# Mutating a minibinder against a Chloroflexota ferredoxin-type protein

The target is a 4Fe-4S ferredoxin-type domain-containing protein from Chloroflexota.

Target sequence: MTSIVRGIYQINVYKELCKACGLCVAWCPQDVLAADAEGYPITPHLAQCINCKLCERHCPDFAIEVIPPEVEVADVQSILHAR

Starting binder: PMLEHFGMSVRELMYYEERYIPEIIRAVHSSSEFRNYMKRMKKAGRVDADELRNRLRIHLRNFSEREIDEMAKLIQMHVEYPDEYVEFMRRQLQ

Predicted structure:
């Protein structure tokens, strides 16, 4: 495989923890996040995420997480020898 | 009053947020047991400090007892002073 696909960061929100305070939307510098009609975060511009962690750092309910994308295998030797 | 209650300066809060929040988030999202515990605490609006420290030891490995104590205070602040915390963080944003 010579085609490299750069992954998009994923954002997971546990709504059972989230209180729809809006801090994550307010702090996102890339406009990744927006609030739905009830105030919960949605990700209309997910591909713009740069993993700056500001949404995580400012969530008082620990309800939002930025998940690294599936990456191309950049160092197979390192992965195989880690264990 | 929030920070004073916990004996924490603004600089300490910002440092603990940067250092510990990502690890707490990972634990919450990787363990349904810890996530359900967090949900119960937030619904109750208060924390049993000994239980919280024990749970942190289980789900956040490789942290010293001092670090566990600091994380527990941070979580307790978020659980017991949620409105004050939100207002504080909004002021940081302007």
């Amino acid at each position: 495989m010579t085609s490299i696909v750069r992954g998009i960061y994923q954002i997971n929100v546990y709504k059972e923890l989230c209180k729809a305070c809006g801090l994550c939307v307010a702090w996102c510098p890339q406009d990744v996040l927006a609030a739905d009609a009830e105030g919960y975060p949605i990700t209309p511009h997910l591909a713009q995420c740069i993993n700056c962690k500001l949404c995580e750092r400012h969530c008082p309910d620990f309800a939002i997480e930025v998940i690294p994308p599936e990456v191309e295998v950049a160092d197979v030797q390192s992965i195989l020898h880690a264990r | 009053p929030m920070l004073e209650h916990f004996g924490m300066s603004v600089r300490e809060l910002m440092y603990y947020e940067e250092r510990y929040i990502p690890e707490i988030i990972r634990a919450v999202h990787s363990s349904s047991e810890f996530r359900n515990y967090m949900k119960r605490m937030k619904k109750a609006g208060r924390v049993d400090a000994d239980e919280l420290r024990n749970r942190l030891r289980i789900h956040l490995r490789n942290f010293s007892e001092r670090e566990i104590d600091e994380m527990a205070k941070l979580i307790q602040m978020h659980v017991e002073y949620p409105d004050e915390y939100v207002e504080f963080m909004r002021r940081q944003l302007q």

Every structure and outcome here comes from computation, with nothing measured in the laboratory.

## Step 1: Y85Q

Q: How does Y85Q affect predicted recognition of the target?

A: Recognition suffers greatly. Tyr85, in the binder's sixth helix, rests on target Pro60 and hydrogen-bonds to the backbone of target Arg57. The glutamine variant cannot be placed reliably. Aromatic rings pack well against proline, so losing the ring may matter, but this mutation also removes the hydroxyl.

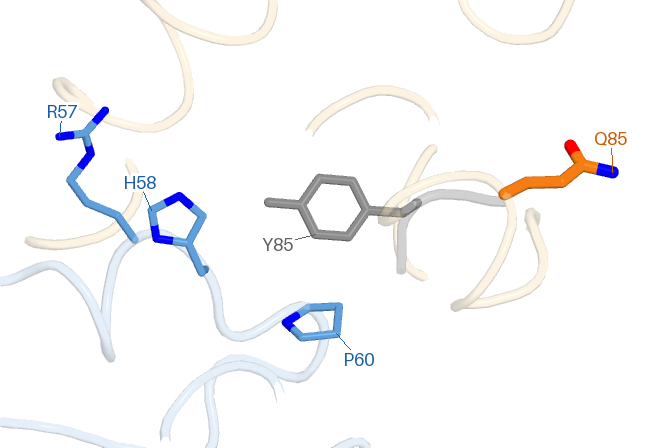
Y85Q overlaid on the baseline pose near target Arg57, His58 and Pro60, with the old side chain gray, the new one orange and target residues blue. In every panel, a dashed line is a polar contact in that particular model; the text goes by what most predictions agree on, which may be fewer bonds.

## Step 2: H29D

Q: Is the H29D variant predicted to bind more strongly or more weakly than the baseline?

A: More weakly. His29, in the binder's second helix, hydrogen-bonds to the target's Asn12, Glu65 and Phe62 backbone, and packs against its Tyr14. The variant's pose is uncertain, but aspartate probably cannot sustain this network and would bring negative charge close to Glu65.

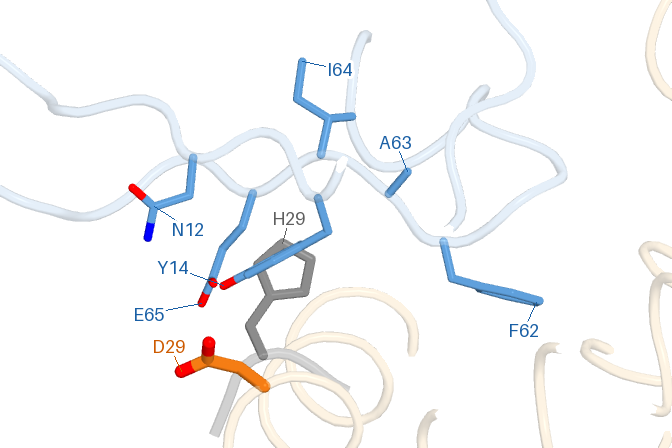
H29D with target Asn12, Tyr14, Phe62 and Glu65.

## Step 3: K42R

Q: Predicted gain, loss or no change from K42R?

A: No real change. Lys42, in the binder's third helix, forms a salt bridge with target Asp61 and a hydrogen bond to the backbone of target Pro60. Arginine keeps the bridge, drops the hydrogen bond and meets the target's positively charged Lys19. The retained charge pair may be what counts.

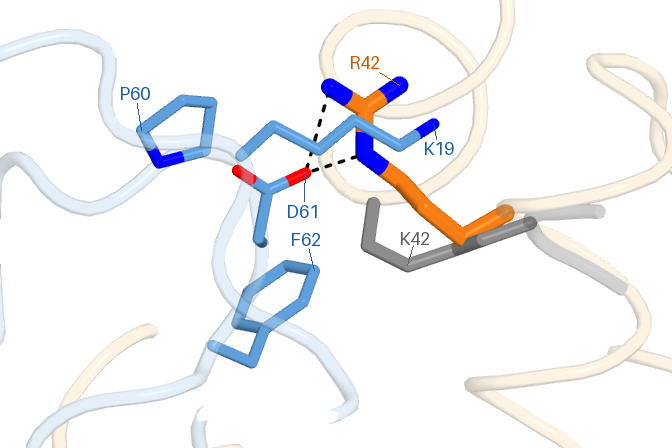
K42R with target Lys19, Pro60 and Asp61.

## Step 4: I75V

Q: Does I75V hurt or help modelled binding?

A: Neither. Ile75, in the binder's fifth helix, packs against target Phe62, and so does valine. A hydrophobic side chain one carbon smaller seems sufficient.

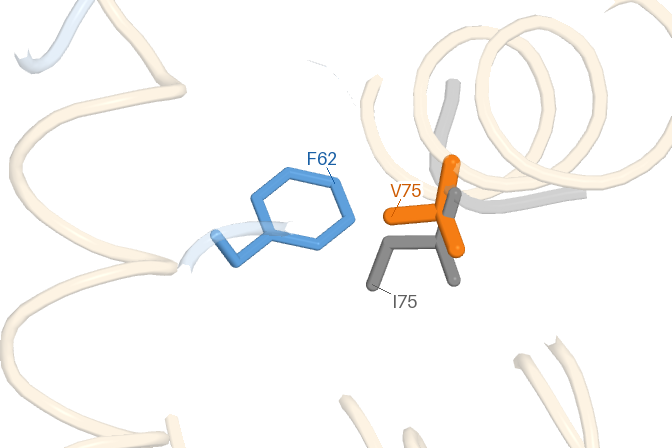
I75V with target Phe62.

## Step 5: M38R

Q: How does predicted binding shift, if at all, with M38R?

A: It shifts downward. Met38, in the binder's third helix, is one of several nonpolar residues around target Phe62. Arginine leaves the binding mode unresolved, plausibly because a charge is poorly accommodated in this oily cluster.

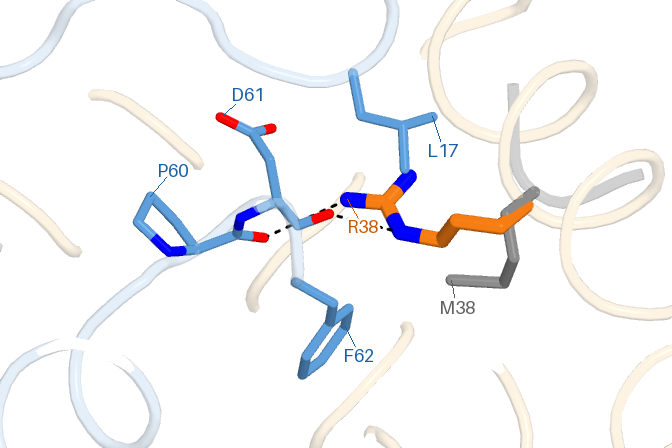
M38R with target Leu17, Pro60, Asp61 and Phe62.

## Step 6: Q92V

Q: True or false: the Q92V variant is predicted to bind less tightly than the baseline.

A: False; binding is roughly equal. Gln92, near the binder's C-terminus, lies against target Trp27, and valine keeps that contact, so the amide appears dispensable. Elsewhere, binder Tyr85 loses its backbone hydrogen bond without an evident penalty.

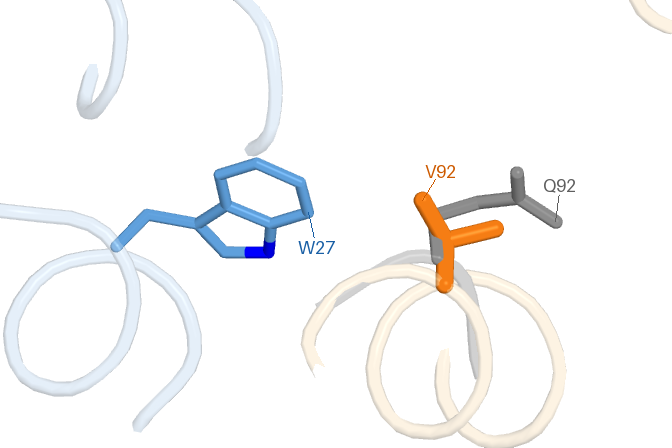
Q92V with target Trp27.

## Step 7: V86W

Q: What does V86W do to modelled recognition?

A: Recognition suffers. Val86, in the binder's sixth helix, fits against target Cys21 and Leu23. The tryptophan variant has no dependable pose, and its large ring system may simply not fit there.

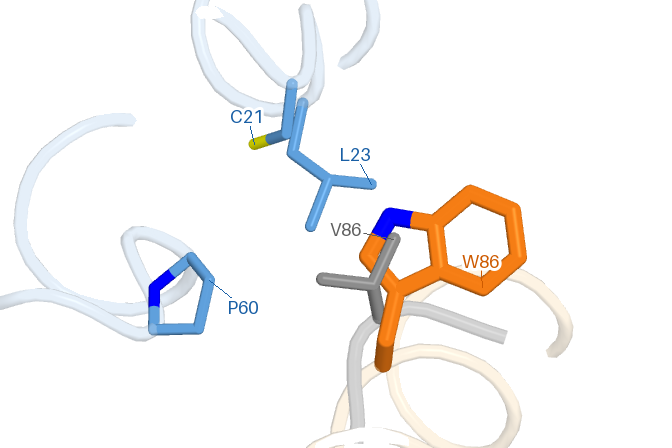
V86W with target Cys21, Leu23 and Pro60.

## Step 8: Q92S

Q: Does Q92S make a stronger or a weaker predicted binder?

A: Neither; it is about equivalent. Serine at binder position 92 still touches target Trp27, as glutamine does. The contact apparently needs neither a long side chain nor a hydrophobic one.

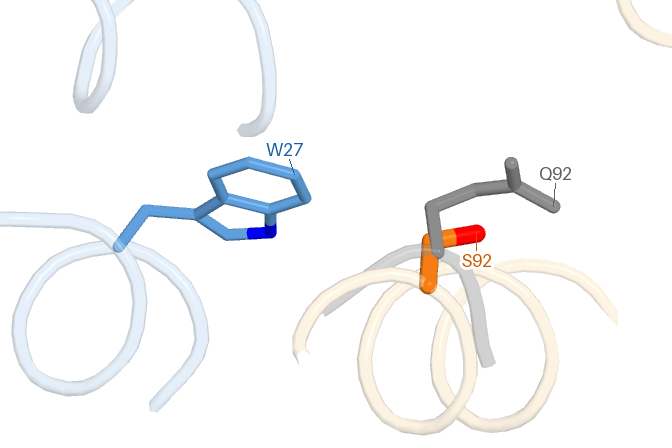
Q92S with target Trp27.

## Step 9: Y85F

Q: Is Y85F a computed gain, a loss or no change?

A: Essentially no change. Phenylalanine at binder position 85 still packs on target Pro60 but cannot hydrogen-bond to the backbone of target Arg57. Read alongside Y85Q, this suggests that the ring matters and the hydroxyl is optional.

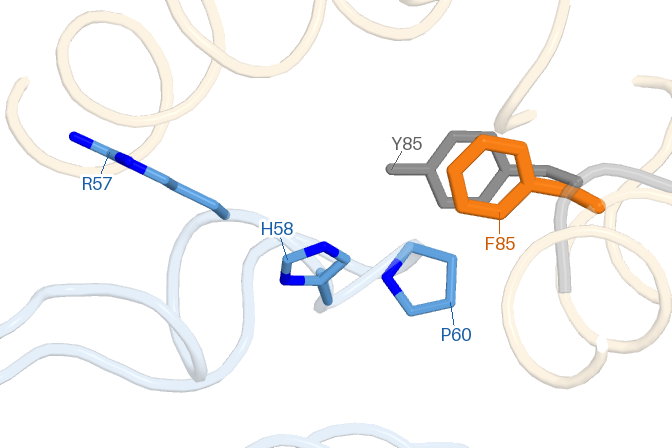
Y85F with target Arg57, His58 and Pro60.

## Step 10: I25Q

Q: Is I25Q expected to hurt or help binding?

A: Neither. Ile25, in the binder's second helix, touches target Glu56, Phe62 and Glu65. Glutamine keeps the first two contacts and adds a hydrogen bond to the Glu56 backbone, while binder His29 loses its hydrogen bond to Glu65. These changes may offset one another.

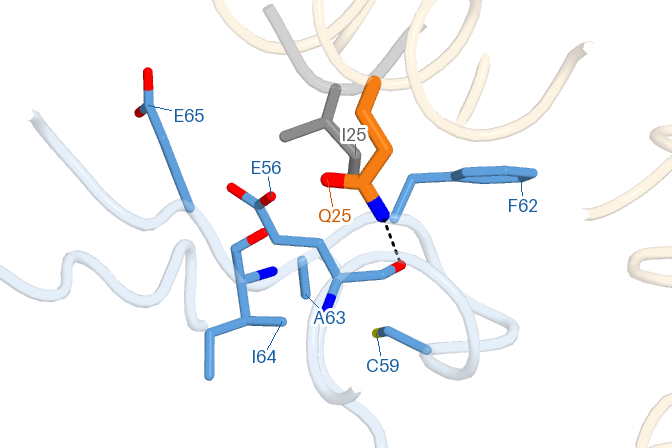
I25Q with target Glu56, Phe62 and Glu65.

## Step 11: R90K

Q: Which way, if any, does R90K move predicted binding?

A: It stays about level. Arg90, in the binder's sixth helix, hydrogen-bonds to the backbone of target Cys21, whereas lysine only grazes the target's Cys21 and Leu23. That bond seems to contribute little.

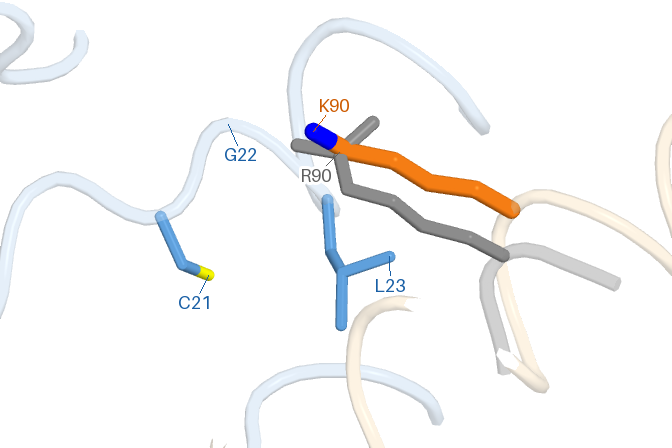
R90K with target Cys21, Gly22 and Leu23.

## Step 12: Q92Y

Q: True or false: Q92Y loosens predicted binding.

A: True. Binder Gln92 packs against target Trp27, but with tyrosine the complex is no longer modelled with confidence. Two aromatic rings can stack only if the geometry allows, and here it may not.

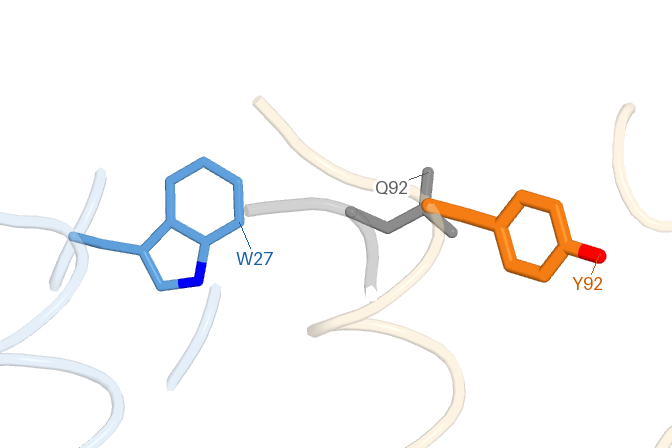
Q92Y with target Trp27.

## Step 13: V86Q

Q: How does predicted recognition respond to V86Q?

A: Recognition suffers. Glutamine replaces the binder valine that meets target Cys21 and Leu23, and no trustworthy pose emerges. Together with V86W, this suggests that the site prefers a side chain both compact and nonpolar.

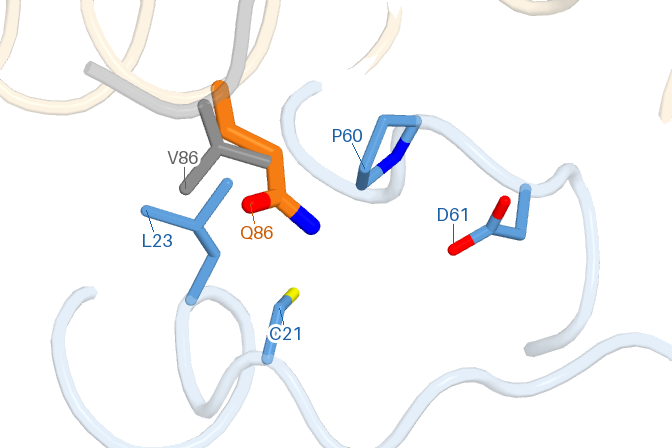
V86Q overlaid on the baseline pose near target Cys21, Leu23 and Pro60.

## Step 14: E17Q

Q: Compared with the baseline, is the E17Q variant a stronger or a weaker binder in the prediction?

A: A stronger one, and it becomes the baseline. Glu17, in the binder's second helix, just brushes target Arg57; glutamine brushes both Arg57 and the neighboring His58. Binder Tyr85 also loses its backbone hydrogen bond. These contacts do not explain the gain, since removing a negative charge near arginine would not ordinarily help.

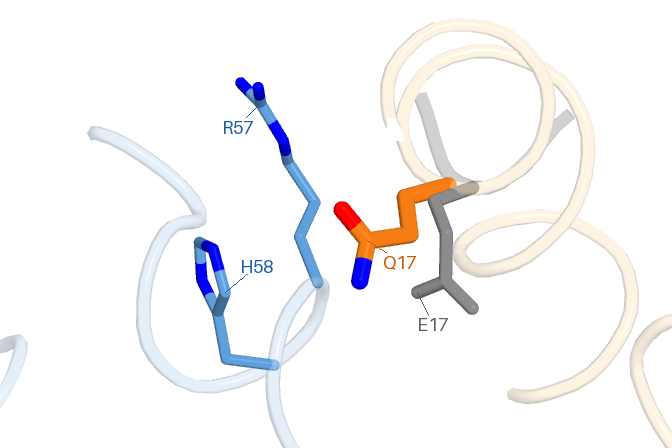
E17Q with target Arg57 and His58.

## Step 15: Q92N

Q: Gain, loss or no change in modelled binding from Q92N?

A: Loss. Shortening binder Gln92, which touches target Trp27, leaves the pose in doubt. The cause is unclear: valine and serine are also short and were tolerated, although on the earlier baseline.

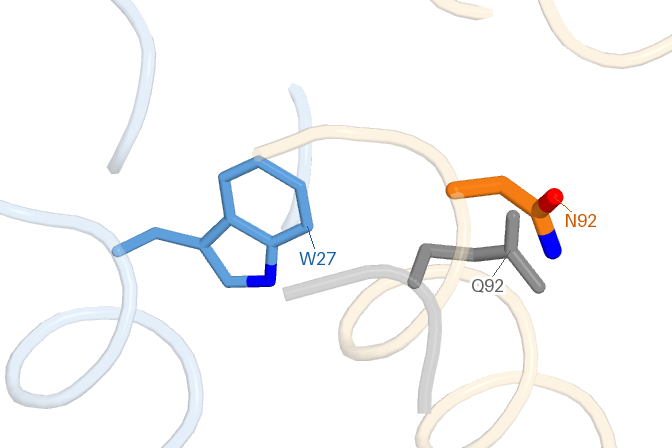
Q92N overlaid on the baseline pose near target Trp27.

## Step 16: H78Q

Q: Does H78Q hurt or help predicted binding?

A: It helps greatly, and joins E17Q in the baseline. His78, in the binder's fifth helix, packs on target Pro60 and Phe62, as does glutamine. The differences lie elsewhere: binder Gln17 now hydrogen-bonds to target His58, and both it and binder Pro22 pack on target Arg57. Binder Tyr85 and Met89 lose contacts with target Leu23 and Trp27, respectively. Perhaps the more flexible glutamine lets the second helix settle against the target.

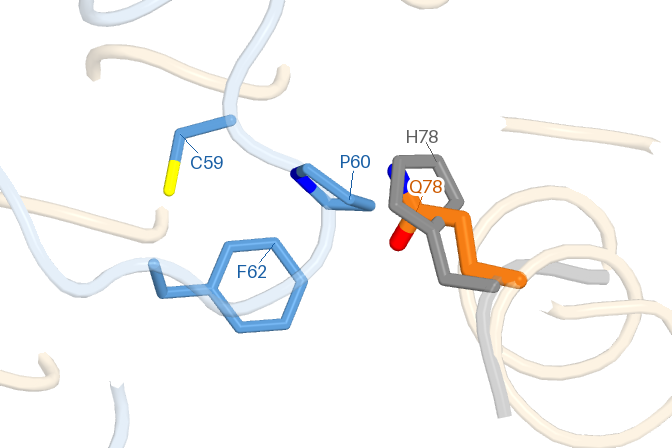
H78Q with target Cys59, Pro60 and Phe62.

## Step 17: I25T

Q: How, if at all, does I25T shift computed binding?

A: It shifts upward, and the mutation is carried forward. Threonine at binder position 25 gives up isoleucine's contacts with target Glu56 and Phe62, keeping only Glu65. Binder His29, a turn away, gains a hydrogen bond to the backbone of target Ala63. Since polar glutamine brought no gain on an earlier baseline, threonine's smaller size may be what helps, by giving His29 room.

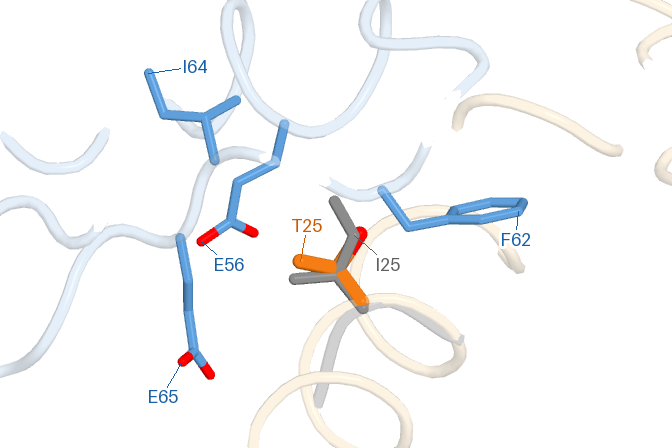
I25T with target Glu56, Phe62 and Glu65.

## Step 18: L93F

Q: True or false: the L93F variant is modelled as binding less tightly than the baseline.

A: True. Leu93, at the end of the binder's sixth helix, packs against target Ala26 and Trp27. Phenylalanine touches the same pair, so the contacts offer no explanation, though its rigid ring may fit less comfortably.

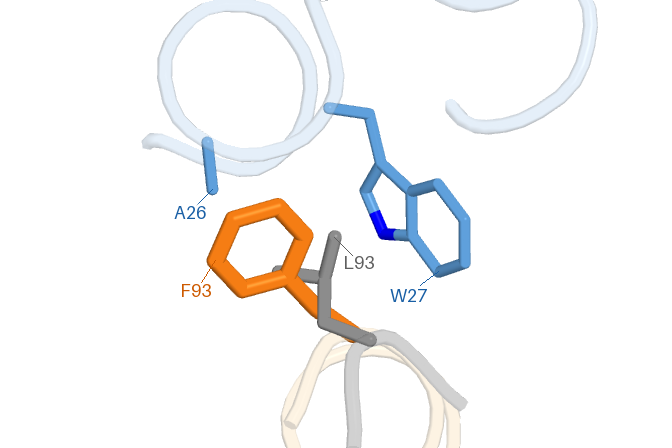
L93F with target Ala26 and Trp27.

## Step 19: V86I

Q: What effect does V86I have on predicted recognition?

A: Recognition looks essentially the same. Isoleucine at binder position 86 keeps valine's contacts with target Cys21 and Leu23. Unlike tryptophan or glutamine, it preserves the branched aliphatic character that this site seems to prefer.

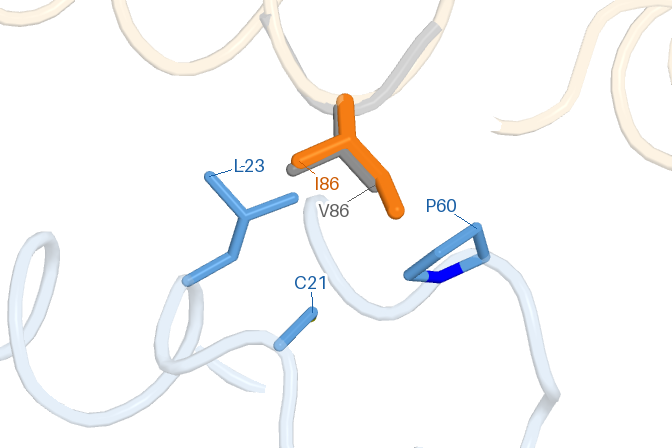
V86I with target Cys21, Leu23 and Pro60.

## The best design

The best design carries E17Q/I25T/H78Q. It has a confidently modelled interface and is predicted to bind far better than the starting binder.

Final sequence: PMLEHFGMSVRELMYYQERYIPEITRAVHSSSEFRNYMKRMKKAGRVDADELRNRLRIHLRNFSEREIDEMAKLIQMQVEYPDEYVEFMRRQLQ

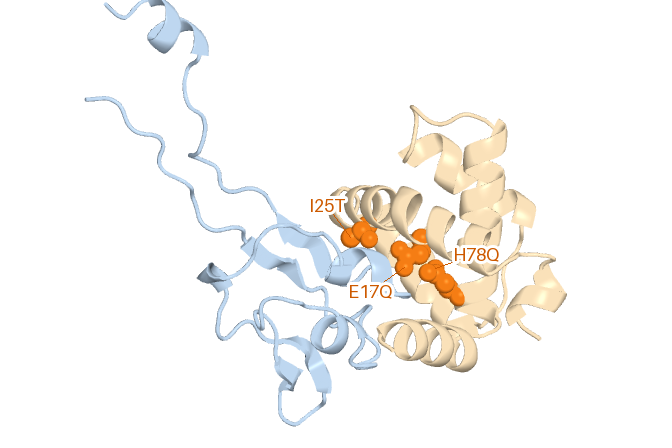
The final complex, with the target pale blue, the binder pale orange and the side chains changed by E17Q/I25T/H78Q as orange spheres.

## What this target wants from a binder

The predictions favor a binder that covers the target's Pro60–Phe62 loop. Binder Ile21, Ile24, Val28, Met38 and Ile75 give Phe62 a nonpolar surround, with valine acceptable at 75. Pro60 is best met by an aromatic ring at binder position 85 and glutamine rather than histidine at 78. Lysine or arginine at binder position 42 pairs with target Asp61.

Along the binder's second helix, the models favor glutamine at 17, facing target Arg57 and His58, and threonine at 25. They also favor keeping His29, with its hydrogen bonds to target Asn12, Glu65 and the loop backbone.

Against the target's Cys21, Leu23, Ala26 and Trp27, the preference is for moderate aliphatic side chains: valine or isoleucine at binder position 86 and leucine at 93. Position 90 accepts arginine or lysine, and 92 accepts glutamine, valine or serine.

The predictions argue against aspartate at binder position 29, arginine at 38, glutamine at 85 or 86, asparagine at 92, and the aromatic replacements tried at 86, 92 and 93.